# Fitting a nanobody to an SprT-like domain

A surface that mixes charged and greasy groups poses a chemical problem. Covering hydrophobic side chains releases water and is usually favorable, but burying a polar group carries a cost unless a partner replaces the water it loses. The site considered here, on an SprT-like domain-containing protein from Acidobacteriota, presents both kinds of group across helices, strands and loops. All structures and binding outcomes below are computed estimates, and none has been measured.

Target sequence: MTKAALKHHRQRVRRALEYVKKRLKLDHEFVVVAGEPKEQFGLLDIQRSDRGTEDKKTWIVTFDADLVAGETMQALRRHAFHEMLHALTWPLFDETEAAIRRIPDSRVRQEVLSRALDARENIVYDLERKVGPLAFPHLPWNEP

Starting nanobody: EVQLVESGGGLVQAGGSLRLSCVASGITHNFYNAAWYRQPPGNERDWVATIHYSYTYYADSVKGRFTVSRDNAKNTLYLQMNSLEPEDTATYYCWDRNLDIWGQGTLVTVSS

Structure prediction before any mutation:
């Protein structure tokens, strides 16, 4: 993929995130970066930056350039909403993970972590399914 | 400790089909964020398919032929491989992103 095409798709991802941010009146700050080919894991991935202050934190959104090139702007907006739900629930999961890390038995710790991650995904999926069509009625909620 | 275990590999003729399975040993685990990779003999490990909750993604070389899925009742991740070609010959690995663990691999050999 050319440098210009990469810049173009990075800007499409940024626009999708800003669209969701504006509609939900959020104050998240994003750094949008292209992902490594061998790290392709879905279309978008959000992580918290360690460089944020206590008042505000920066979020790193990694995108797969080839997958993003195949998506419409409306599909990117739907995916951006999904990632924003992860950011919004992050403080709860942060506390949950900290508690899990104190479990001494590694097998119990892994099992509790697996169940906590399942619960987090279920909450994000439920919010996406129930809130998404209400907040963003024109996005493609019925697509895989 | 928890391990991912792949199964279902083997020798198959070109045009044939195989279904690979992946389970997490010792725990009940749903594969909400997982992927399949493959490593052809003497080559690097290549991405094949990803499942992220309700979303699936495929490498161009397998799109339309392979399907990734999960069955929560069986706590199993699947890769259905149809219309197999000799270039699909590889060791196939499952990877779970949330647990950040890899399976040991299952060999698929496609003969012409």
């Amino acid at each position: 993929m050319t440098k210009a095409a990469l810049k173009h798709h990075r800007q499409r991802v940024r626009r999708a995130l800003e669209y969701v941010k504006k509609r939900l009146k959020l104050d998240h700050e994003f750094v949008v970066v292209a992902g490594e080919p061998k790290e392709q894991f879905g279309l978008l991935d959000i992580q918290r930056s360690d460089r944020g202050t206590e008042d505000k934190k920066t979020w790193i959104v990694t995108f797969d350039a080839d997958l993003v090139a195949g998506e419409t702007m409306q599909a990117l907006r739907r995916h951006a909403f999904h990632e924003m739900l992860h950011a919004l629930t992050w403080p709860l999961f942060d506390e949950t993970e900290a508690a899990i890390r104190r479990i001494p038995d590694s097998r119990v710790r892994q099992e509790v972590l697996s169940r906590a991650l399942d619960a987090r995904e279920n909450i994000v999926y439920d919010l996406e399914r129930k809130v998404g069509p209400l907040a963003f009625p024109h996005l493609p909620w019925n697509e895989p | 400790e928890v391990q991912l275990v792949e199964s279902g590999g083997g020798l198959v003729q070109a045009g044939g089909s195989l279904r690979l399975s992946c389970v997490a040993s010792g725990i009940t685990h749903n594969f909400y964020n997982a992927a399949w990779y493959r490593q052809p003999p003497g080559n690097e490990r290549d991405w094949v398919a990803t499942i992220h909750y309700s979303y699936t993604y495929y490498a161009d070389s397998v799109k339309g032929r392979f399907t990734v899925s999960r069955d929560n009742a069986k706590n199993t991740l699947y890769l259905q491989m149809n219309s197999l070609e000799p270039e699909d010959t590889a060791t196939y690995y499952c990877w779970d992103r949330n647990l950040d663990i890899w399976g040991q691999g299952t060999l698929v050999t496609v003969s012409s």

Numbering runs sequentially along each chain and follows no antibody scheme. Every substitution is in the nanobody, and each trial is compared with the parent, the best design up to that point.

## Trial 1: p.Tyr32His

Tyr32, in CDR1, lies against target Asp118 and Glu121 and hydrogen-bonds to Asn122. With histidine in its place, the prediction is essentially unchanged, and the parent stays. The smaller ring keeps only the Asp118 contact, which suggests that tyrosine's longer reach adds little here.

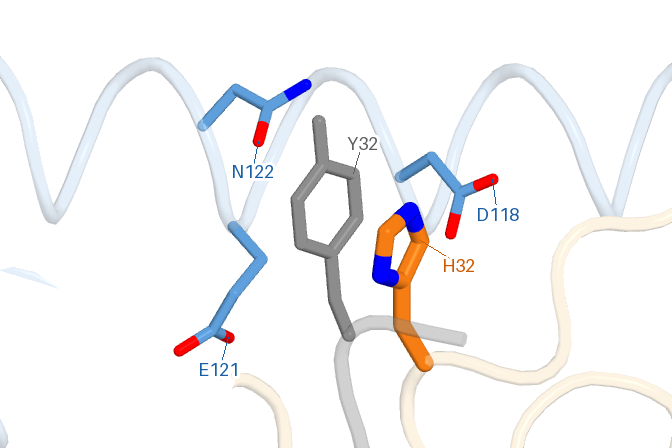
p.Tyr32His beside target Asp118, Glu121 and Asn122, with the old side chain gray, the new one orange and target residues blue. Here and below, any dashes link polar atoms that lie close in one sampled model; only those that persist from model to model count as bonds in the text.

## Trial 2: p.Tyr32His, p.His52Tyr and p.Tyr53Ser

The same CDR1 substitution now accompanies two in CDR2. There, His52 only grazes target Phe41, His82, Glu83 and Glu121, while Tyr53 rests on Glu121 and Tyr125. The modelled interface improves greatly, and all three substitutions carry forward.

Tyr52 settles against target Phe41, His82 and Glu83 and hydrogen-bonds to Glu83. Ser53 makes only faint contact, while His32 hydrogen-bonds to Asp118 and touches Glu121. Binder Tyr37 and Thr50 also gain hydrogen bonds to the backbone of target Gln40 and Phe41, respectively, and binder Trp47 meets Leu67. Moving bulk from position 53 to 52 may let the nanobody sit closer to the target loop, although no single substitution can take the credit.

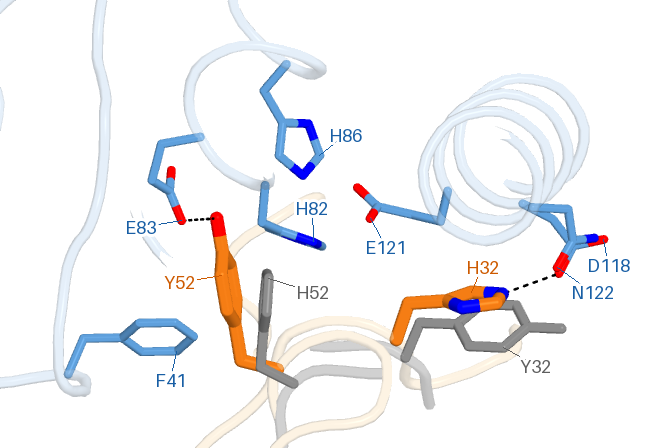
p.His52Tyr and p.Tyr32His with target Phe41, His82, Glu83, Asp118 and Glu121.

## Trial 3: p.Thr28Ser

Thr28, in CDR1, makes backbone hydrogen bonds with target Glu111 and Ser114. Removing its methyl group leaves the design about level with the parent in the prediction, so threonine stays. Ser28 merely brushes Ser114, while binder Tyr55 gains a hydrogen bond to target Arg78. The loss and gain may offset each other.

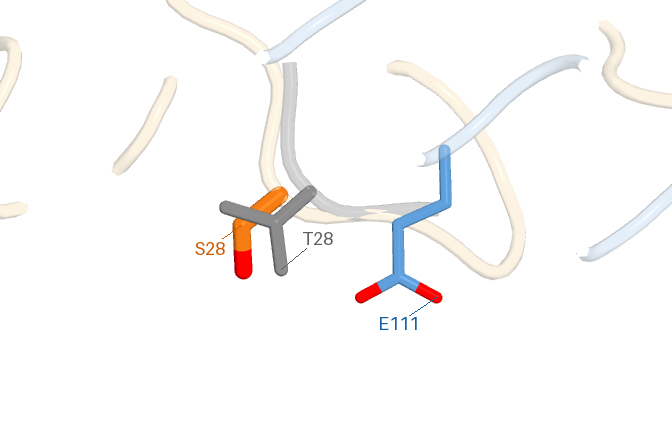
p.Thr28Ser near target Glu111.

## Trial 4: p.Tyr55Ile, p.Tyr57Ile and p.Asn98His

In CDR2, Tyr55 contacts target His79, His82, Glu128 and Pro144 and hydrogen-bonds to Glu128. Tyr57 covers Gly42, Leu43 and Leu67 and hydrogen-bonds to His79. In CDR3, Asn98 touches target Leu117.

This variant comes out far behind in the prediction and is discarded. It has no reliable placement on the target, so its contacts cannot be read. Isoleucine offers neither a flat ring nor a hydroxyl, a plausible cause, but the three effects cannot be separated.

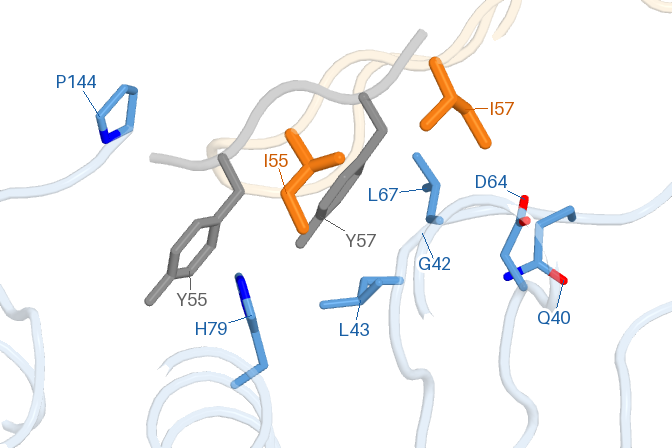
p.Tyr55Ile and p.Tyr57Ile with target Gly42, Leu43, Leu67, His79 and Pro144.

## Trial 5: p.Arg97Lys

Arg97, in CDR3, lies against target Phe41 and forms a salt bridge with Asp45. The lysine variant comes out ahead in the prediction and becomes the parent. Lys97 preserves both interactions and adds close packing with Asp45. Its compact amino group may fit beside this strand more easily than arginine's broad guanidinium while supplying the same charge.

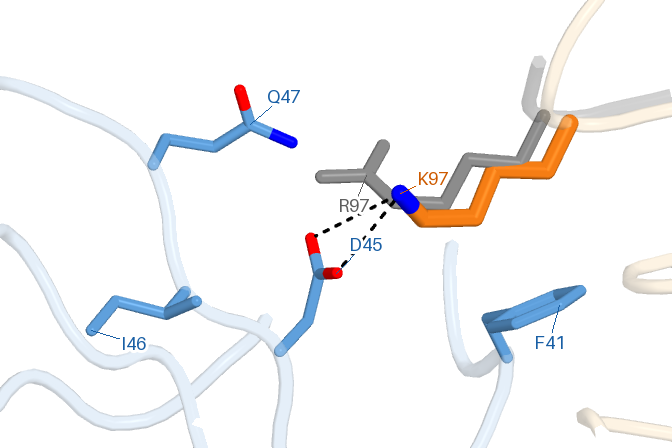
p.Arg97Lys beside target Phe41 and Asp45.

## Trial 6: p.Asn33Tyr, p.Tyr55Asp, p.Tyr57Asn and p.Lys97Ile

Asn33, in CDR1, touches target Phe41 and hydrogen-bonds to Glu121. Tyr55 engages His79 and Glu128, Tyr57 spans Gly42, Leu43, Leu67 and His79, and Lys97 meets Phe41 and Asp45.

The modelled interface deteriorates sharply, leaving the parent in place. The variant's position on the target is uncertain. Losing two rings and a salt bridge could explain this, as could bringing a carboxylate near target Glu128.

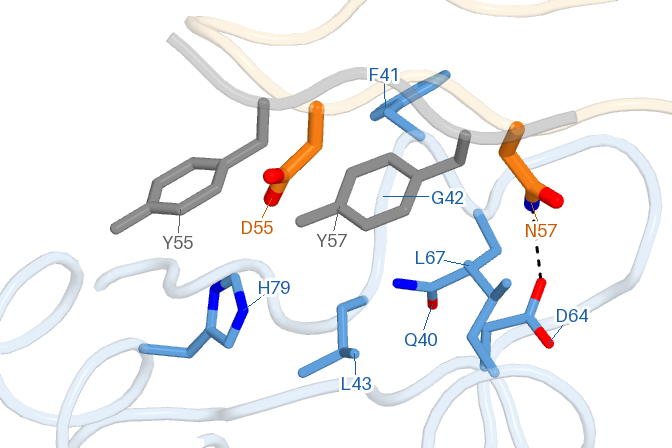
p.Tyr55Asp and p.Tyr57Asn with target Gly42, Leu43, Leu67 and His79.

## Trial 7: p.Ser53Tyr, p.Tyr57His and p.Lys97Ile

Ser53 skims target His82 and Tyr125, Tyr57 covers the patch around Leu43 and Leu67, and Lys97 pairs with Asp45. Together the substitutions fall far behind in the prediction, and none is kept. No dependable arrangement emerges. Tyr53 is accommodated in the starting design, so any crowding it causes here would depend on its neighbors. The smaller ring at 57 and the lost charge at 97 are equally possible causes.

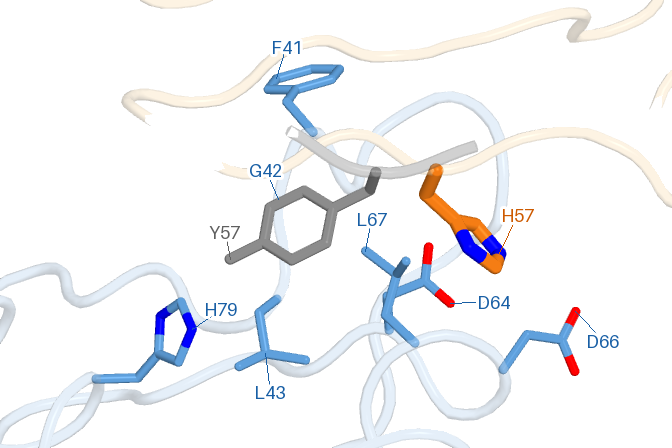
p.Tyr57His near target Gly42, Leu43, Leu67 and His79.

## Trial 8: p.Asn30Lys

Asn30, in CDR1, touches and hydrogen-bonds to target Asp118. With lysine here the modelled interface improves, and the substitution carries forward. Lys30 stays against Asp118 without the hydrogen bond, and binder Leu99 gains contact with target Leu113. No salt bridge appears, so the benefit may come from general attraction to this acidic helix or from a small shift in packing.

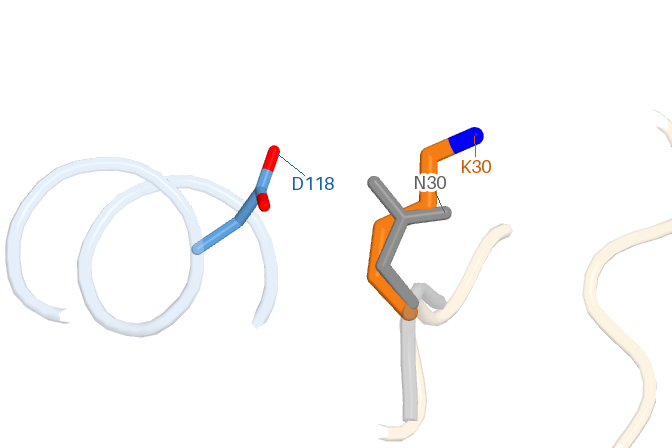
p.Asn30Lys beside target Asp118.

## Trial 9: p.Ile27Val, p.Tyr52Phe, p.Tyr55Phe and p.Leu99Arg

Ile27, in CDR1, contacts target Gln110 and Glu111, and Leu99, in CDR3, touches Leu113. Tyr52 hydrogen-bonds to target Glu83, and Tyr55 to Arg78 and Glu128. The result trails the parent by a wide margin in the prediction and is set aside.

Both phenylalanines keep ring contacts but cannot make the tyrosines' hydrogen bonds. Val27 lies against target Glu111 and Ser114, and binder Val2 and Gly26 lose their hold on Gln110 and Arg107. There are gains too: Arg99 hydrogen-bonds to Ser114 and forms a salt bridge with Asp118, and binder Ser54 bonds to Arg78. Covering carboxylates without giving them partners may outweigh these gains, though the hydroxyls are not tested alone.

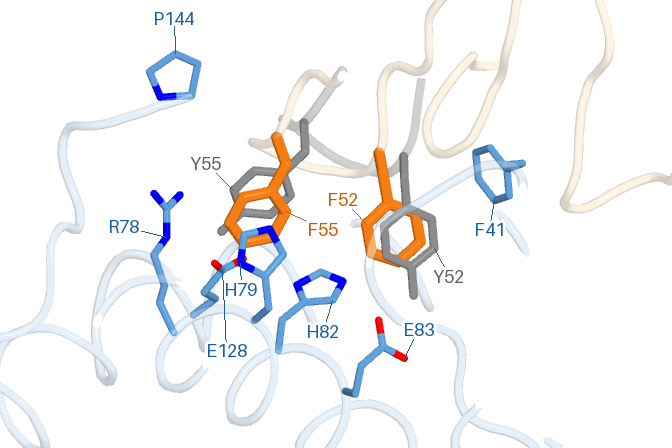
p.Tyr55Phe and p.Tyr52Phe among target Phe41, Arg78, His79, His82, Glu83 and Glu128.

## Trial 10: p.Tyr57Ile

Tyr57 lies over target Gly42, Leu43 and Leu67. Replacing it alone makes the modelled interface deteriorate severely, so the parent stands. The variant cannot be placed with confidence. Hydrophobicity by itself seems insufficient: a short, branched side chain probably cannot cover this patch as the ring does.

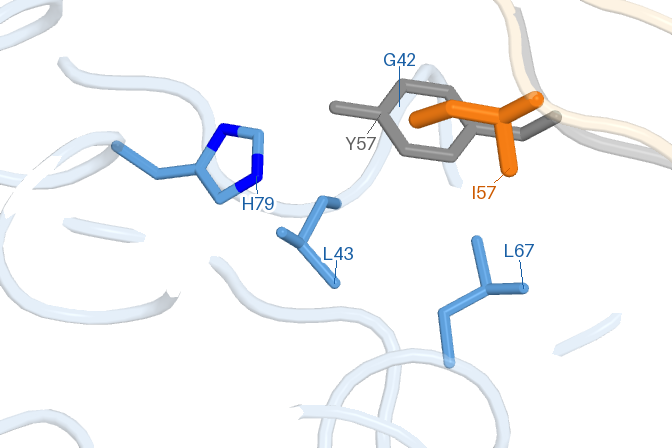
p.Tyr57Ile with target Gly42, Leu43, Leu67 and His79.

## Trial 11: p.Thr28Ser

In the current parent, Thr28 still makes backbone hydrogen bonds with target Glu111 and Ser114. Serine again makes no appreciable difference to the prediction and is not adopted. It only grazes Ser114, while binder Glu1 gains a hydrogen bond to target Gln110. This edge of the interface appears able to trade one polar contact for another.

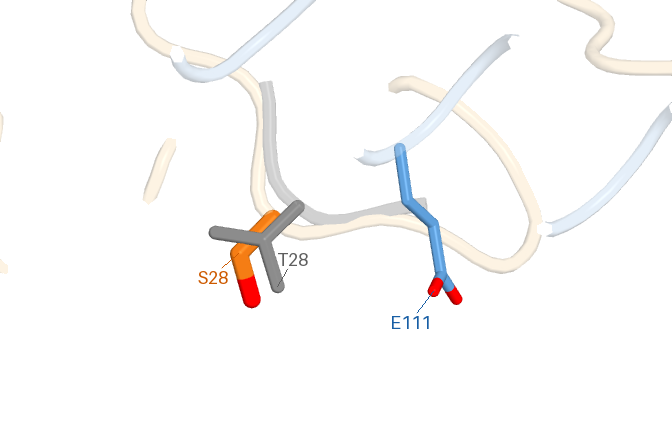
p.Thr28Ser beside target Glu111.

## Trial 12: p.Tyr57Asp

Aspartate replaces the ring that covers target Gly42, Leu43 and Leu67. The variant comes out far behind in the prediction, and tyrosine remains. No trustworthy complex results. A carboxylate is costly to bury against leucines, but since isoleucine also fares badly, the shared problem is probably loss of the tyrosine's size and shape.

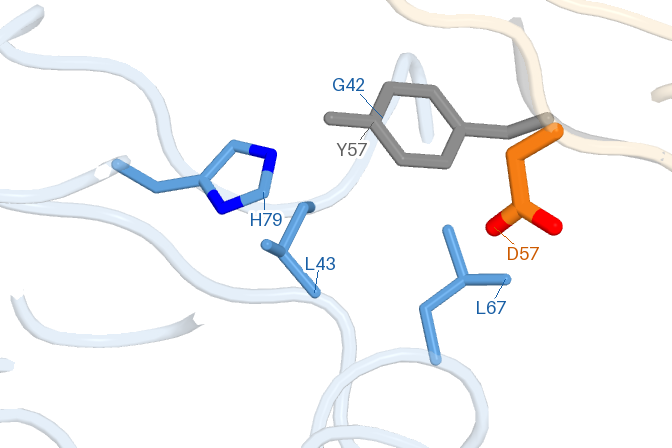
p.Tyr57Asp, laid onto the earlier design's pose, with target Gly42, Leu43, Leu67 and His79.

## Trial 13: p.His32Tyr, p.Ser53Tyr, p.Tyr57Phe and p.Asn98Leu

His32 hydrogen-bonds to target Asp118 and touches Glu121, and Ser53 lightly contacts His82 and Tyr125. Tyr57 covers its leucine patch, while Asn98 touches Leu117 and hydrogen-bonds to Glu121.

A large deterioration of the modelled interface follows, and the parent is retained. With no settled orientation to inspect, added bulk and lost polar groups both remain possible causes. This trial therefore cannot show whether phenylalanine alone would serve at 57.

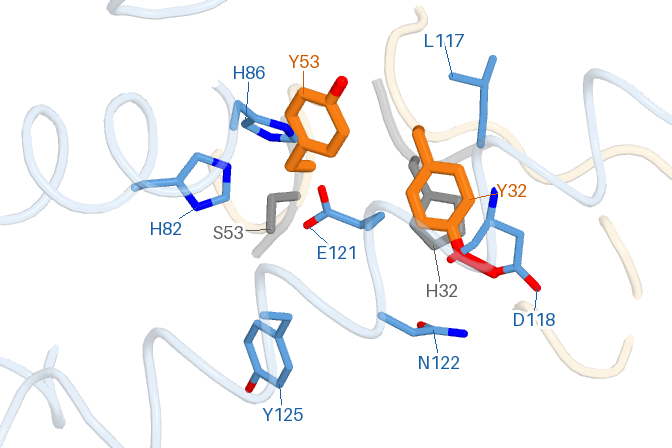
p.His32Tyr and p.Ser53Tyr with target His82, Asp118, Glu121, Asn122 and Tyr125.

## Trial 14: p.Ile27Pro, p.Thr28Ser, p.Phe31Leu and p.Asp100Lys

Ile27 touches target Gln110 and Glu111, and Thr28 bonds with Glu111 and Ser114. Neither Phe31 in CDR1 nor Asp100 in CDR3 has a lasting target contact. The combination comes out ahead in the prediction and becomes the parent.

Ser28 hydrogen-bonds to target Glu111 and binder Asn98 gains a bond to Arg120, but Pro27, Leu31 and Lys100 make no persistent contact. Hydrogen bonds from binder Val2, Gly26 and His29 disappear. The contacts do not explain the gain. Proline may stiffen CDR1, or the added positive charge may suit the acidic surface.

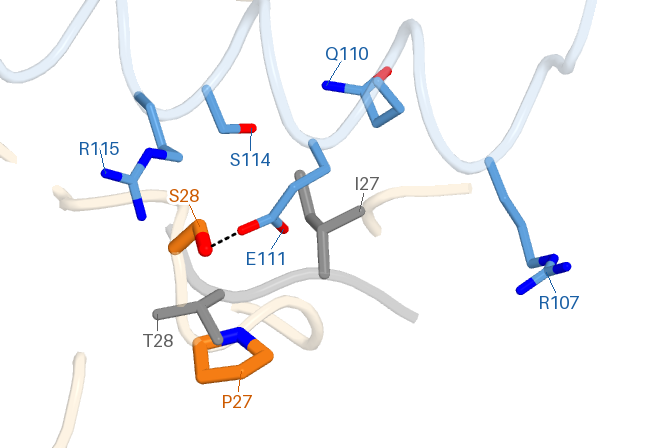
p.Thr28Ser and p.Ile27Pro beside target Arg107, Gln110, Glu111 and Ser114.

## Trial 15: p.Ser53Arg

Ser53 makes only glancing contact with target His82 and Tyr125. Arginine puts the design far behind in the prediction, so serine stays. The variant finds no convincing placement, even though target Glu121 and Glu128 offer opposite charges nearby. With Tyr52 next door, there may be too little room for a long side chain. A residue with little contact is not necessarily free to change.

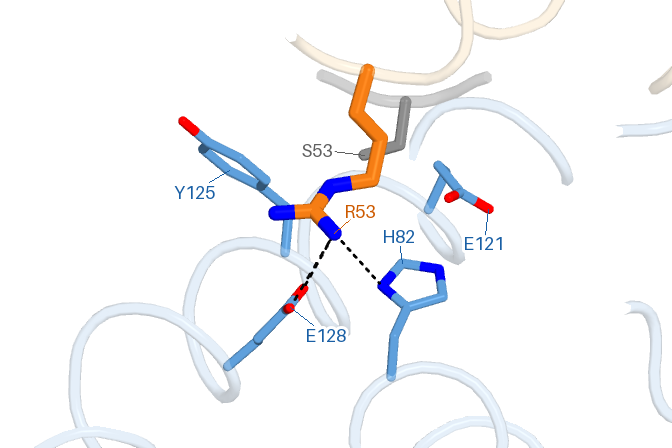
p.Ser53Arg among target His82, Glu121, Tyr125 and Glu128.

## Trial 16: p.Tyr52Lys, p.Tyr57Gln and p.Tyr58Trp

Within CDR2, Tyr52 engages target Phe41, His82 and Glu83, Tyr57 engages Gly42, Leu43, Leu67 and His79, and Tyr58 just brushes Leu67. The modelled interface deteriorates greatly, and the variant is dropped. Its binding arrangement is unresolved. Flexible polar chains probably replace the two central rings poorly, consistent with the single substitutions at 57.

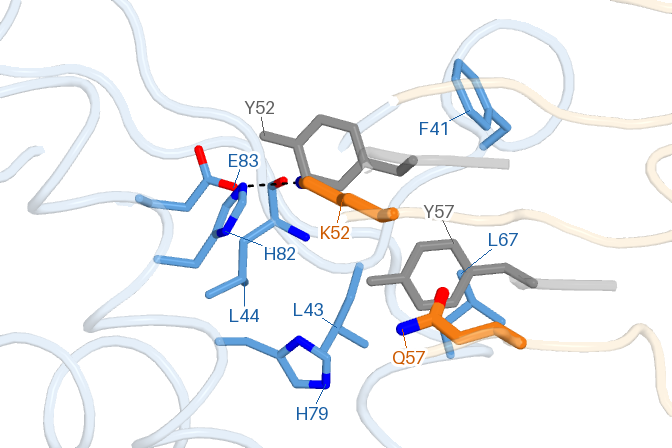
p.Tyr52Lys and p.Tyr57Gln with target Phe41, Leu43, Leu67, His79, His82 and Glu83.

## The resulting design

The best design comes from trial 14. It carries p.Ile27Pro, p.Thr28Ser, p.Asn30Lys, p.Phe31Leu, p.Tyr32His, p.His52Tyr, p.Tyr53Ser, p.Arg97Lys and p.Asp100Lys. It comes out far ahead of the start in the prediction, with a confidently modelled interface.

Final nanobody: EVQLVESGGGLVQAGGSLRLSCVASGPSHKLHNAAWYRQPPGNERDWVATIYSSYTYYADSVKGRFTVSRDNAKNTLYLQMNSLEPEDTATYYCWDKNLKIWGQGTLVTVSS

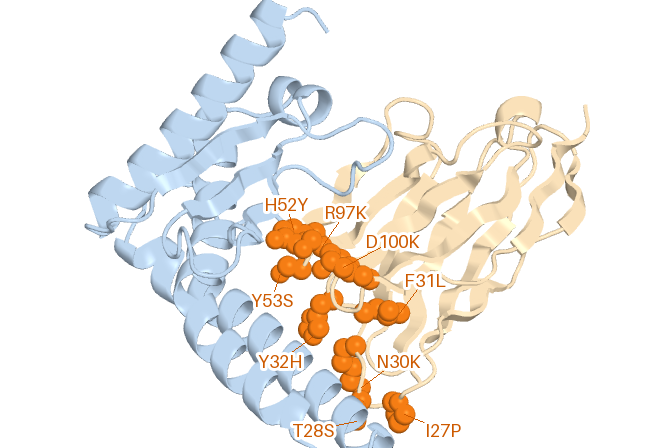
The whole final complex, with the target pale blue, the nanobody pale orange and side chains that differ from the start as orange spheres.

## What this target asks of a binder

The predictions favor tyrosines in CDR2. The firmest evidence is for binder Tyr57, over target Gly42, Leu43 and Leu67. Tyr52 and Tyr55 combine ring packing with hydrogen bonds to target Glu83 and Glu128, respectively, though they are only varied alongside other positions. Target Phe41 is a hub, surrounded by binder Ala35, Trp47, Thr50, Tyr52, Trp95 and Lys97.

Acidic groups appear best met by donors or positive charges that fit: binder Lys97 at target Asp45, Lys30 and His32 at Asp118, and Asn33 and Asn98 at Glu121. Binder position 28 accepts serine or threonine, and the CDR1 edge around it tolerates changing contacts.

The predictions disfavor isoleucine or aspartate at 57 and arginine at 53, where a small side chain looks safer beside Tyr52. More tentatively, they argue against removing the hydroxyls at 52 and 55 or the charge at 97.